# A minibinder interface with a Chloroflexota acyltransferase domain

The target is a phospholipid/glycerol acyltransferase domain-containing protein from Chloroflexota.

Target sequence: MIARQKPELRILGREFIPAHSPCVITFNHYHRPGFQAWWLALGVAAVVKEEMHWVITSELTFPGNWYAFVGRPLSRWVLRKMAHTYTFTGMPPMPPRPQDAGARAVAVRQVLSYIKYTENPMLGLAPEGGDNPDGIVCMPAPGLGRFGLLLAGAGLSIVPVGAYESDGSFCLRFGPKYELKVPAGLSARQKDLQAARIIMQNIANLLPTSLRGDFE

Starting minibinder sequence: QHLTRSQLALIIMMIFENYGHHGALFEILEAFSDDDGRISIEDLVKILKKNGVDPEVVRFIEKVLSQ

Predicted complex (target, then binder):
């Protein structure tokens, strides 16, 4: 639990924090015992002054214990209120399973609808999709790069954020905005891999070397 | 100062997943309903303290939201 240590929040690269522009804020899934991805998202949401739409895995949006909760009248009221107030899209678990194809398509359509009907769409995304045991960045599951290209095609730039701890501080380092592009002539699989690598390399560049994994 | 809807949603998910303070969840949602879907940082902190959320967690949430 975070309370075991009192990390100071440090925001680095404040000049790169997006103000009012269509973008996807991408950050690594930093993790250690007592610290969880929700704190990363909250930190980003606290410094980005615009309302954001979060794309997160279904185990974070609707964890298994919610199913037991849903069967009660109070829980239905809670879920209805959350559905009206939440700016979330839940993605099925990674790696992709065939039984989730319909739910994934619904999630993608929800994101595209948000972008279409929002004057200033701002998304939050952790491309890795889950905690790594050592907090070291890793290549996302297949499909993440293609999703990034879909968002770029819808007009969204990418703002990378590196999340790490240093000297008792929890750091969020914002980096320069970029346009996601891949070379012409690539197969669909090659486009996915290349886009995912670009996304992760831009995040890794903002991290201490020890957390960069294969993205040095 | 008031929470954005995404900040509120993230705090609700943290409370459900990590701490099990369902009484706090009910009070947060009730306060949110009372003010056109908005809740102040001050009111959130009061609710968390009242429901016995660890003071260190409450201080960190307050610090993060005050950025």
């Amino acid at each position: 639990m975070i309370a075991r240590q009192k990390p100071e929040l440090r925001i680095l690269g404040r000049e790169f924090i997006p103000a009012h522009s269509p973008c996807v804020i991408t950050f690594n899934h930093y993790h250690r015992p007592g610290f969880q991805a929700w704190w990363l998202a909250l930190g980003v949401a606290a410094v980005v002054k615009e309302e954001m739409h979060w794309v997160i895995t279904s185990e974070l949006t609707f964890p298994g214990n919610w199913y037991a909760f849903v069967g009660r009248p109070l829980s239905r009221w809670v879920l209805r209120k959350m559905a009206h107030t939440y700016t979330f899209t839940g993605m099925p678990p990674m790696p992709p399973r065939p039984q989730d194809a319909g739910a994934r398509a619904v999630a993608v359509r929800q994101v595209l609808s948000y972008i279409k009907y929002t004057e200033n769409p701002m998304l939050g995304l952790a491309p890795e999709g889950g905690d790594n045991p050592d907090g070291i960045v890793c290549m996302p599951a297949p499909g993440l790069g293609r999703f990034g290209l879909l968002l770029a095609g819808a007009g969204l730039s990418i703002v990378p954020v590196g999340a790490y701890e240093s000297d008792g501080s929890f750091c969020l380092r914002f980096g320069p905005k970029y346009e996601l592009k891949v070379p012409a002539g690539l197969s669909a699989r090659q486009k996915d891999l290349q886009a995912a690598r670009i996304i992760m390399q831009n995040i890794a560049n903002l991290l201490p070397t020890s957390l960069r994994g294969d993205f040095e | 100062q008031h929470l954005t809807r995404s900040q509120l949603a993230l705090i609700i998910m943290m409370i459900f997943e990590n701490y099990g303070h369902h009484g706090a969840l009910f009070e947060i949602l009730e306060a949110f309903s009372d003010d056109d879907g908005r809740i102040s940082i001050e009111d959130l902190v009061k609710i968390l303290k009242k429901n016995g959320v660890d003071p260190e967690v409450v201080r960190f949430i307050e610090k993060v939201l005050s950025q």

Every structure and outcome described here is a computed prediction, not a laboratory measurement.

## Helices 1 and 4, facing target W38, W39 and the N-terminus

The first candidate carries M14I in binder helix 1, and the mutation is predicted to benefit binding. Isoleucine lies against target W38, W39 and L42, just as methionine does. Elsewhere, binder E56 gains a contact with target R4, and binder L29 loses one with target W77. Since the partners at position 14 are unchanged, the gain may come from a branched, less flexible side chain fitting the same hydrophobic surface. M14I becomes the baseline.

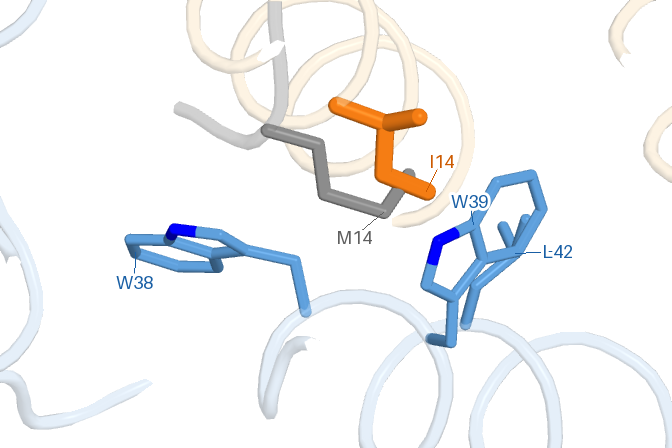
M14I beside target W38, W39 and L42, with the old side chain in gray, the new one in orange and target residues in blue. Each close-up shows one of several predicted models, with close polar atoms joined by dashes; some don't hold up in repeat predictions, and the text doesn't count them.

With E56R in place in helix 4, predicted binding stays about level. Both side chains touch target R4 and K6, but arginine brings a like charge close to R4, while binder Y19 gains a contact with target M1. The repulsion has no evident cost, perhaps because these flexible side chains can adjust in solvent. The baseline keeps E56.

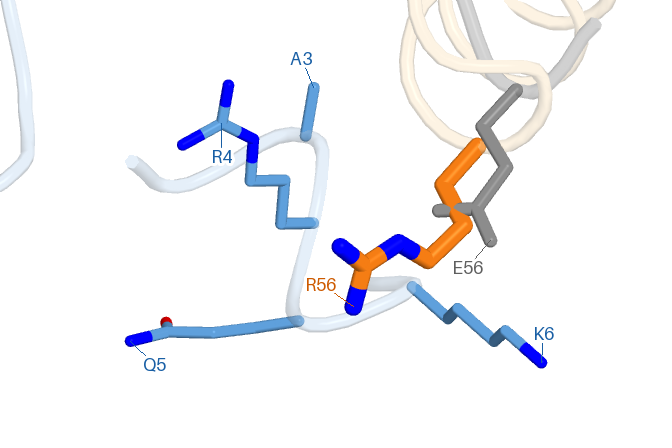
E56R with target A3, R4, Q5 and K6.

The I14A candidate has lower predicted affinity than the baseline. Alanine at this helix 1 position still touches target W39 but no longer reaches W38 or L42, and binder L10 loses target F88. New contacts elsewhere, including binder Q7 with target L42, apparently fail to compensate. Position 14 seems to need enough bulk to span the patch, and isoleucine stays.

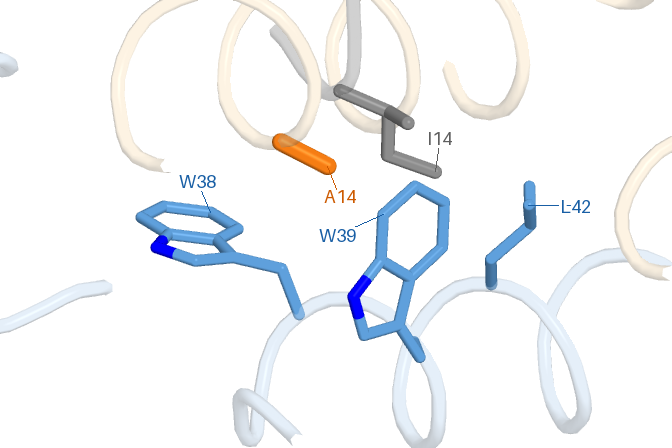
I14A with target W38, W39 and L42.

Next is E17Q in helix 1, for which computed affinity is roughly maintained. Glutamate rests against target W38 in the baseline, whereas glutamine forms a hydrogen bond to it. Binder R5 also picks up target T85. Either side chain can accept a hydrogen bond from tryptophan, which suggests that the negative charge is dispensable. The mutation is not carried forward.

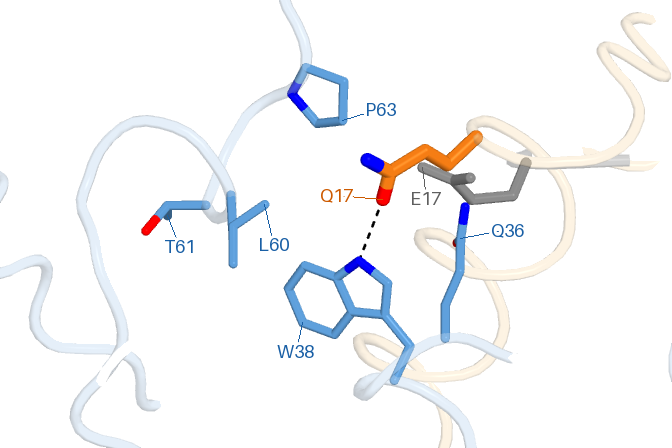
E17Q with target Q36, W38, L60, T61 and P63.

For binding to the target, F60I in helix 4 is predicted to be neutral. Phenylalanine touches target A3, P7 and W39, while isoleucine touches K6 and W39. Binder E56 loses its contact with target R4, and binder R59 no longer sits near the like charge of target K6. These changes may offset one another, or a hydrophobic contact with W39 may be enough. The baseline retains F60.

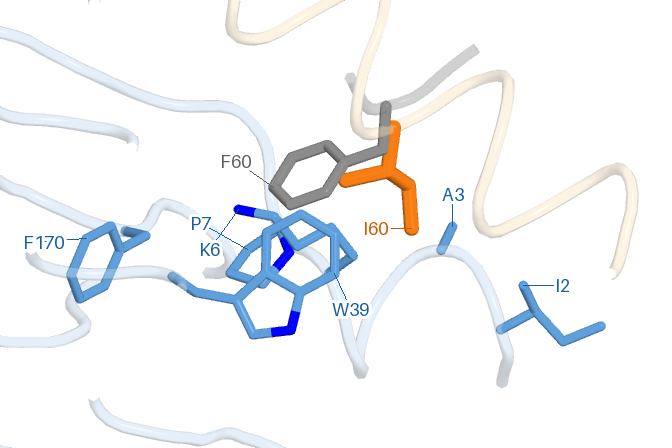
F60I with target I2, A3, K6, P7, W39 and F170.

## Helix 1 and the loop that follows it

With F16Y in place in helix 1, predicted binding rises. Neither ring makes a consistent target contact in this comparison, and the only other change is that binder R5 stops resting against target E51. Tyrosine adds a hydroxyl that could suit a partly exposed site, but the contacts do not explain the gain. F16Y joins M14I in the baseline.

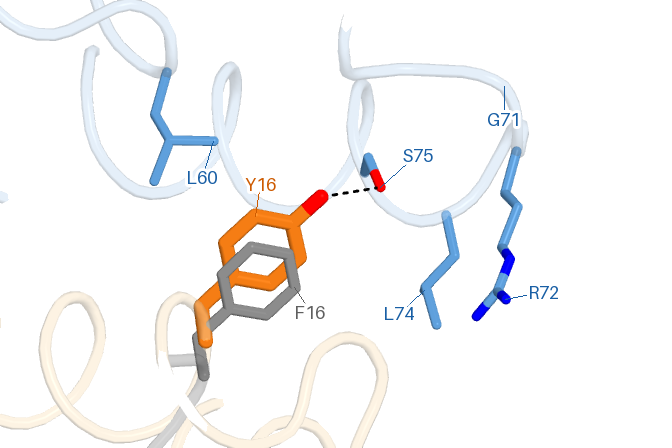
F16Y with target L60, G71, R72, L74 and S75.

The H21N candidate, altered in the loop after helix 1, has lower modelled affinity than the baseline. Histidine lies against target R72, whereas asparagine finds no lasting partner. In the binder's C-terminal region, F60 gains target I2 and Q67 gains target V47, while E56 loses target R4. The smaller amide may be unable to replace the contact surface of the imidazole ring. H21 stays.

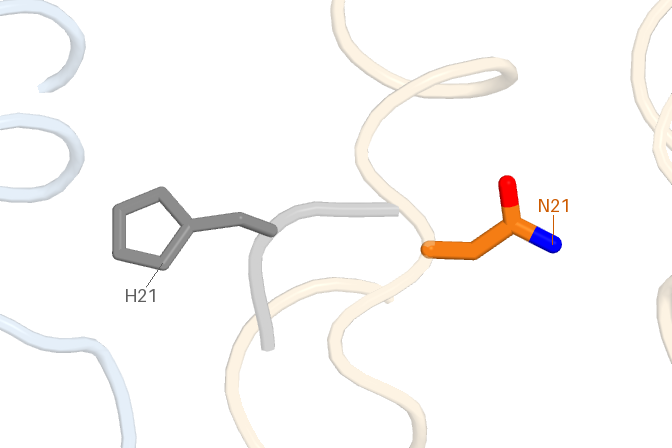
H21N with the old binder laid onto the new pose and no target residue near enough to draw.

The next mutation is A9F in helix 1, and predicted affinity improves. Alanine only grazes target M82, whereas phenylalanine sits among target I56, M82, T87 and F88. The ring probably fills a largely hydrophobic recess that a methyl group leaves vacant. Contacts also appear farther away, between binder H21, L29 and F32 and target F69, S75 and V78, respectively. The baseline is now A9F/M14I/F16Y.

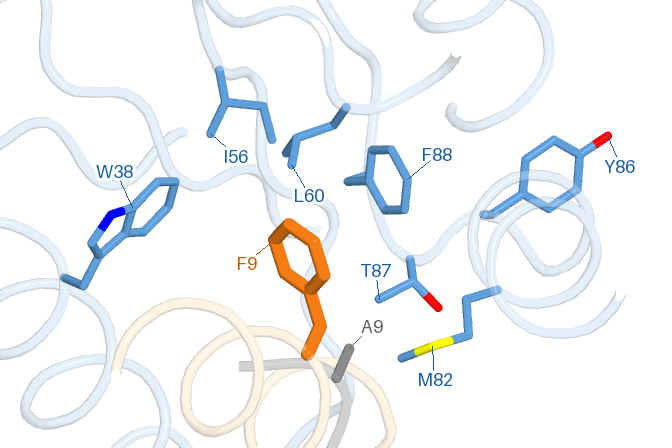
A9F with target W38, I56, L60, M82, Y86, T87 and F88.

On this baseline, H21N is again predicted to be detrimental to binding. The loop histidine now forms a hydrogen bond to the backbone of target N65 and lies against target W66 and F69, and asparagine keeps none of these interactions. Binder F9, L29 and F32 also lose contacts, although binder E56 and V57 gain target A3. The same outcome with different partners suggests that histidine's reach and ring shape matter more than any particular pairing. The mutation is set aside.

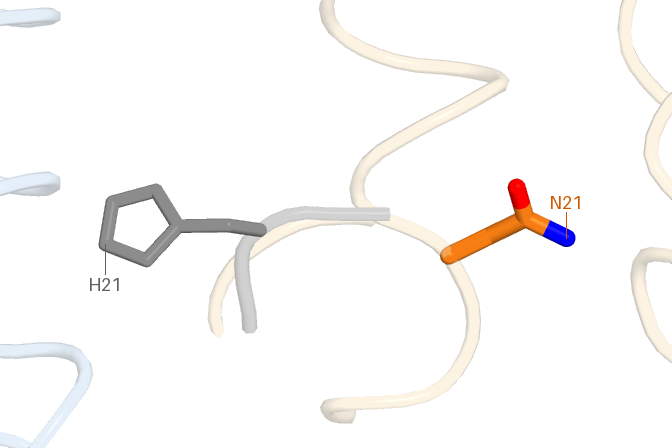
H21N with the previous binder superimposed on the new pose, where no target residue is close enough to be shown.

## The faces of helices 2, 1 and 4

With F26D in place in helix 2, modelled binding holds about level. Phenylalanine merely brushes target S75, while aspartate forms a salt bridge with target R72. Binder L29 gains target L79, and binder S33 loses target W77. The ring seems to contribute little at the interface, and the ion pair may only repay the cost of removing water from its charges. The baseline is unchanged.

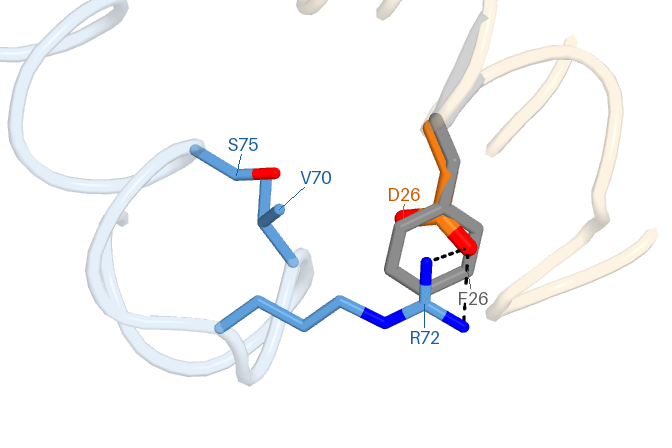
F26D with target V70, R72 and S75.

The M13L candidate, mutated in helix 1, has lower predicted affinity than the baseline. Both residues touch target W38, but leucine exchanges methionine's contact with target L60 for one with the more polar T61. The longer, unbranched methionine may follow this surface more closely. Together with M14I, the result shows that the value of a branched replacement for methionine depends on the site. M13 is retained.

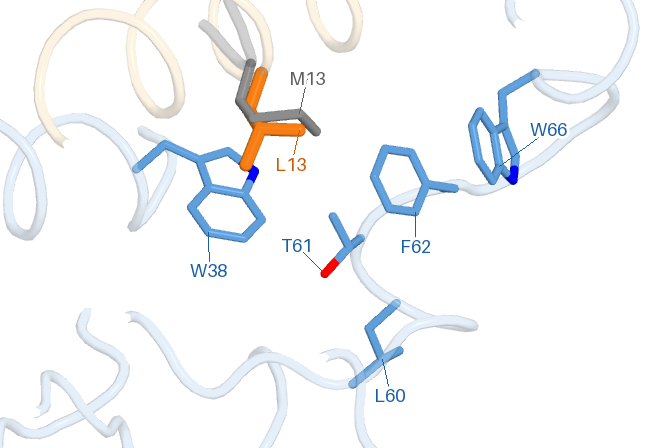
M13L with target W38, L60, T61, F62 and W66.

K63L in helix 4 follows, with computed affinity essentially maintained. Lysine forms a salt bridge with target E8 and a hydrogen bond to the backbone of target P7, whereas leucine simply rests against E8. Meanwhile, binder F9 gains target T61, and binder E56 and V57 gain target A3. The polar interactions may be worth little in water, or the added packing may balance their loss. The baseline keeps K63.

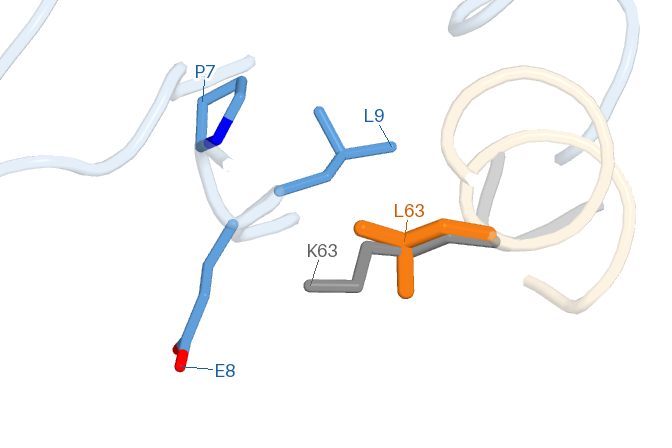
K63L with target P7, E8 and L9.

For binding to the target, L29V in helix 2 is predicted to be detrimental. Leucine meets S75 and V78 on a target helix, while valine meets W77, V78 and K81 on the same helix. Binder H21 loses target F69, and binder F32 loses target V78. Valine is shorter and less favorable in helices, so it may alter how helix 2 sits, at a cost to its neighbors. L29 stays.

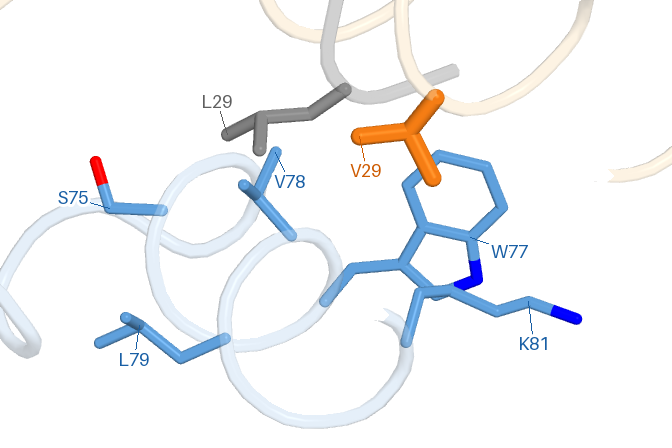
L29V with target S75, W77, V78, L79 and K81.

## The hydrophobic side of helix 4 and the edge of helix 1

With V64A in place in helix 4, predicted binding falls sharply. Valine nestles against target L9 and L42, whereas alanine makes only glancing contact with these residues and with target A46. The hydrogen bond from binder K63 to the backbone of target P7 disappears, binder S33 loses target W77, and binder H21 trades target F69 for V70. Because K63L gives up that hydrogen bond without evident cost, a gap in the hydrophobic packing is the likelier cause of the large drop. V64 is retained.

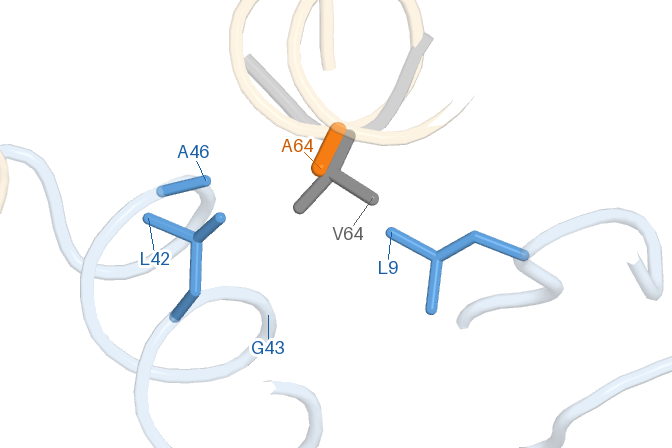
V64A with target L9, L42, G43 and A46.

The I61L candidate, also in helix 4, has lower computed affinity than the baseline. Both isomers touch target W39, so the local contact does not account for the difference. Farther away, binder F9, H21 and L29 lose target T87, F69 and S75, respectively, while binder R5 gains target T87 and binder L65 gains target L42. Moving the branch point may therefore change how the whole binder is seated. The baseline keeps I61.

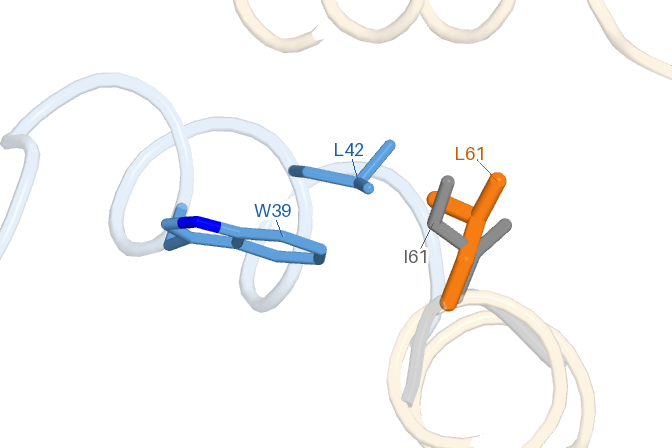
I61L with target W39 and L42.

Then comes Y16K in helix 1, and predicted affinity worsens. In the current baseline, tyrosine lies against target W66 and forms a hydrogen bond to its backbone, while lysine holds no consistent contact. Binder H21 also loses target F69, and binder K63 loses its hydrogen bond to target P7. A ring bearing a hydroxyl plausibly suits this site better than either phenylalanine or lysine, although the W66 contacts are absent when tyrosine is first introduced. Y16 stays.

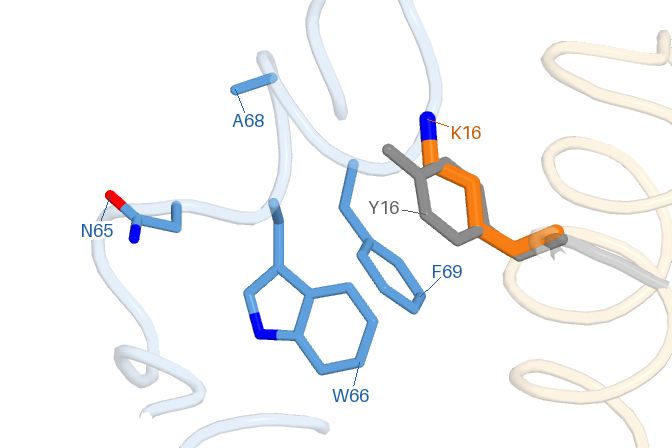
Y16K with target N65, W66, A68 and F69.

## The interface as a whole

The best design is A9F/M14I/F16Y. It is predicted to bind far better than the starting minibinder, and its interface is modelled with confidence.

Final sequence: QHLTRSQLFLIIMIIYENYGHHGALFEILEAFSDDDGRISIEDLVKILKKNGVDPEVVRFIEKVLSQ

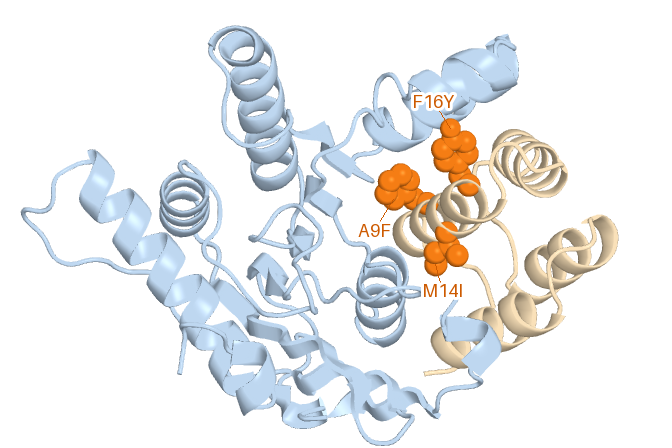
The final complex, with the target in pale blue, the binder in pale orange and the side chains changed by A9F/M14I/F16Y as orange spheres.

The predictions favor a binder that closely covers target W38, W39 and L42 with hydrophobic side chains from helices 1 and 4. The preferred binder residues are methionine at 13, isoleucine at 14 and 61, and valine at 64, where truncation causes the largest predicted loss. They also favor phenylalanine at 9 to reach target I56, M82 and F88, and leucine at 29 against target V78. Near target W66, the polar rings of tyrosine at 16 and histidine at 21 combine packing with hydrogen bonds to the target backbone. Binder L10 and the hydrogen bonds from binder R5, S6 and Q7 also belong to the modelled interface, but no candidate tests them.

Binder positions 17, 26, 56, 60 and 63 each tolerate the substitution tried, and neither adding a salt bridge at 26 nor removing one at 63 appreciably changes predicted affinity. The changes the predictions disfavor are shrinking 14 or 64 to alanine, replacing the rings at 16 or 21 with open-chain polar groups, and the seemingly conservative exchanges M13L, L29V and I61L, where side-chain shape appears to matter as well as hydrophobicity.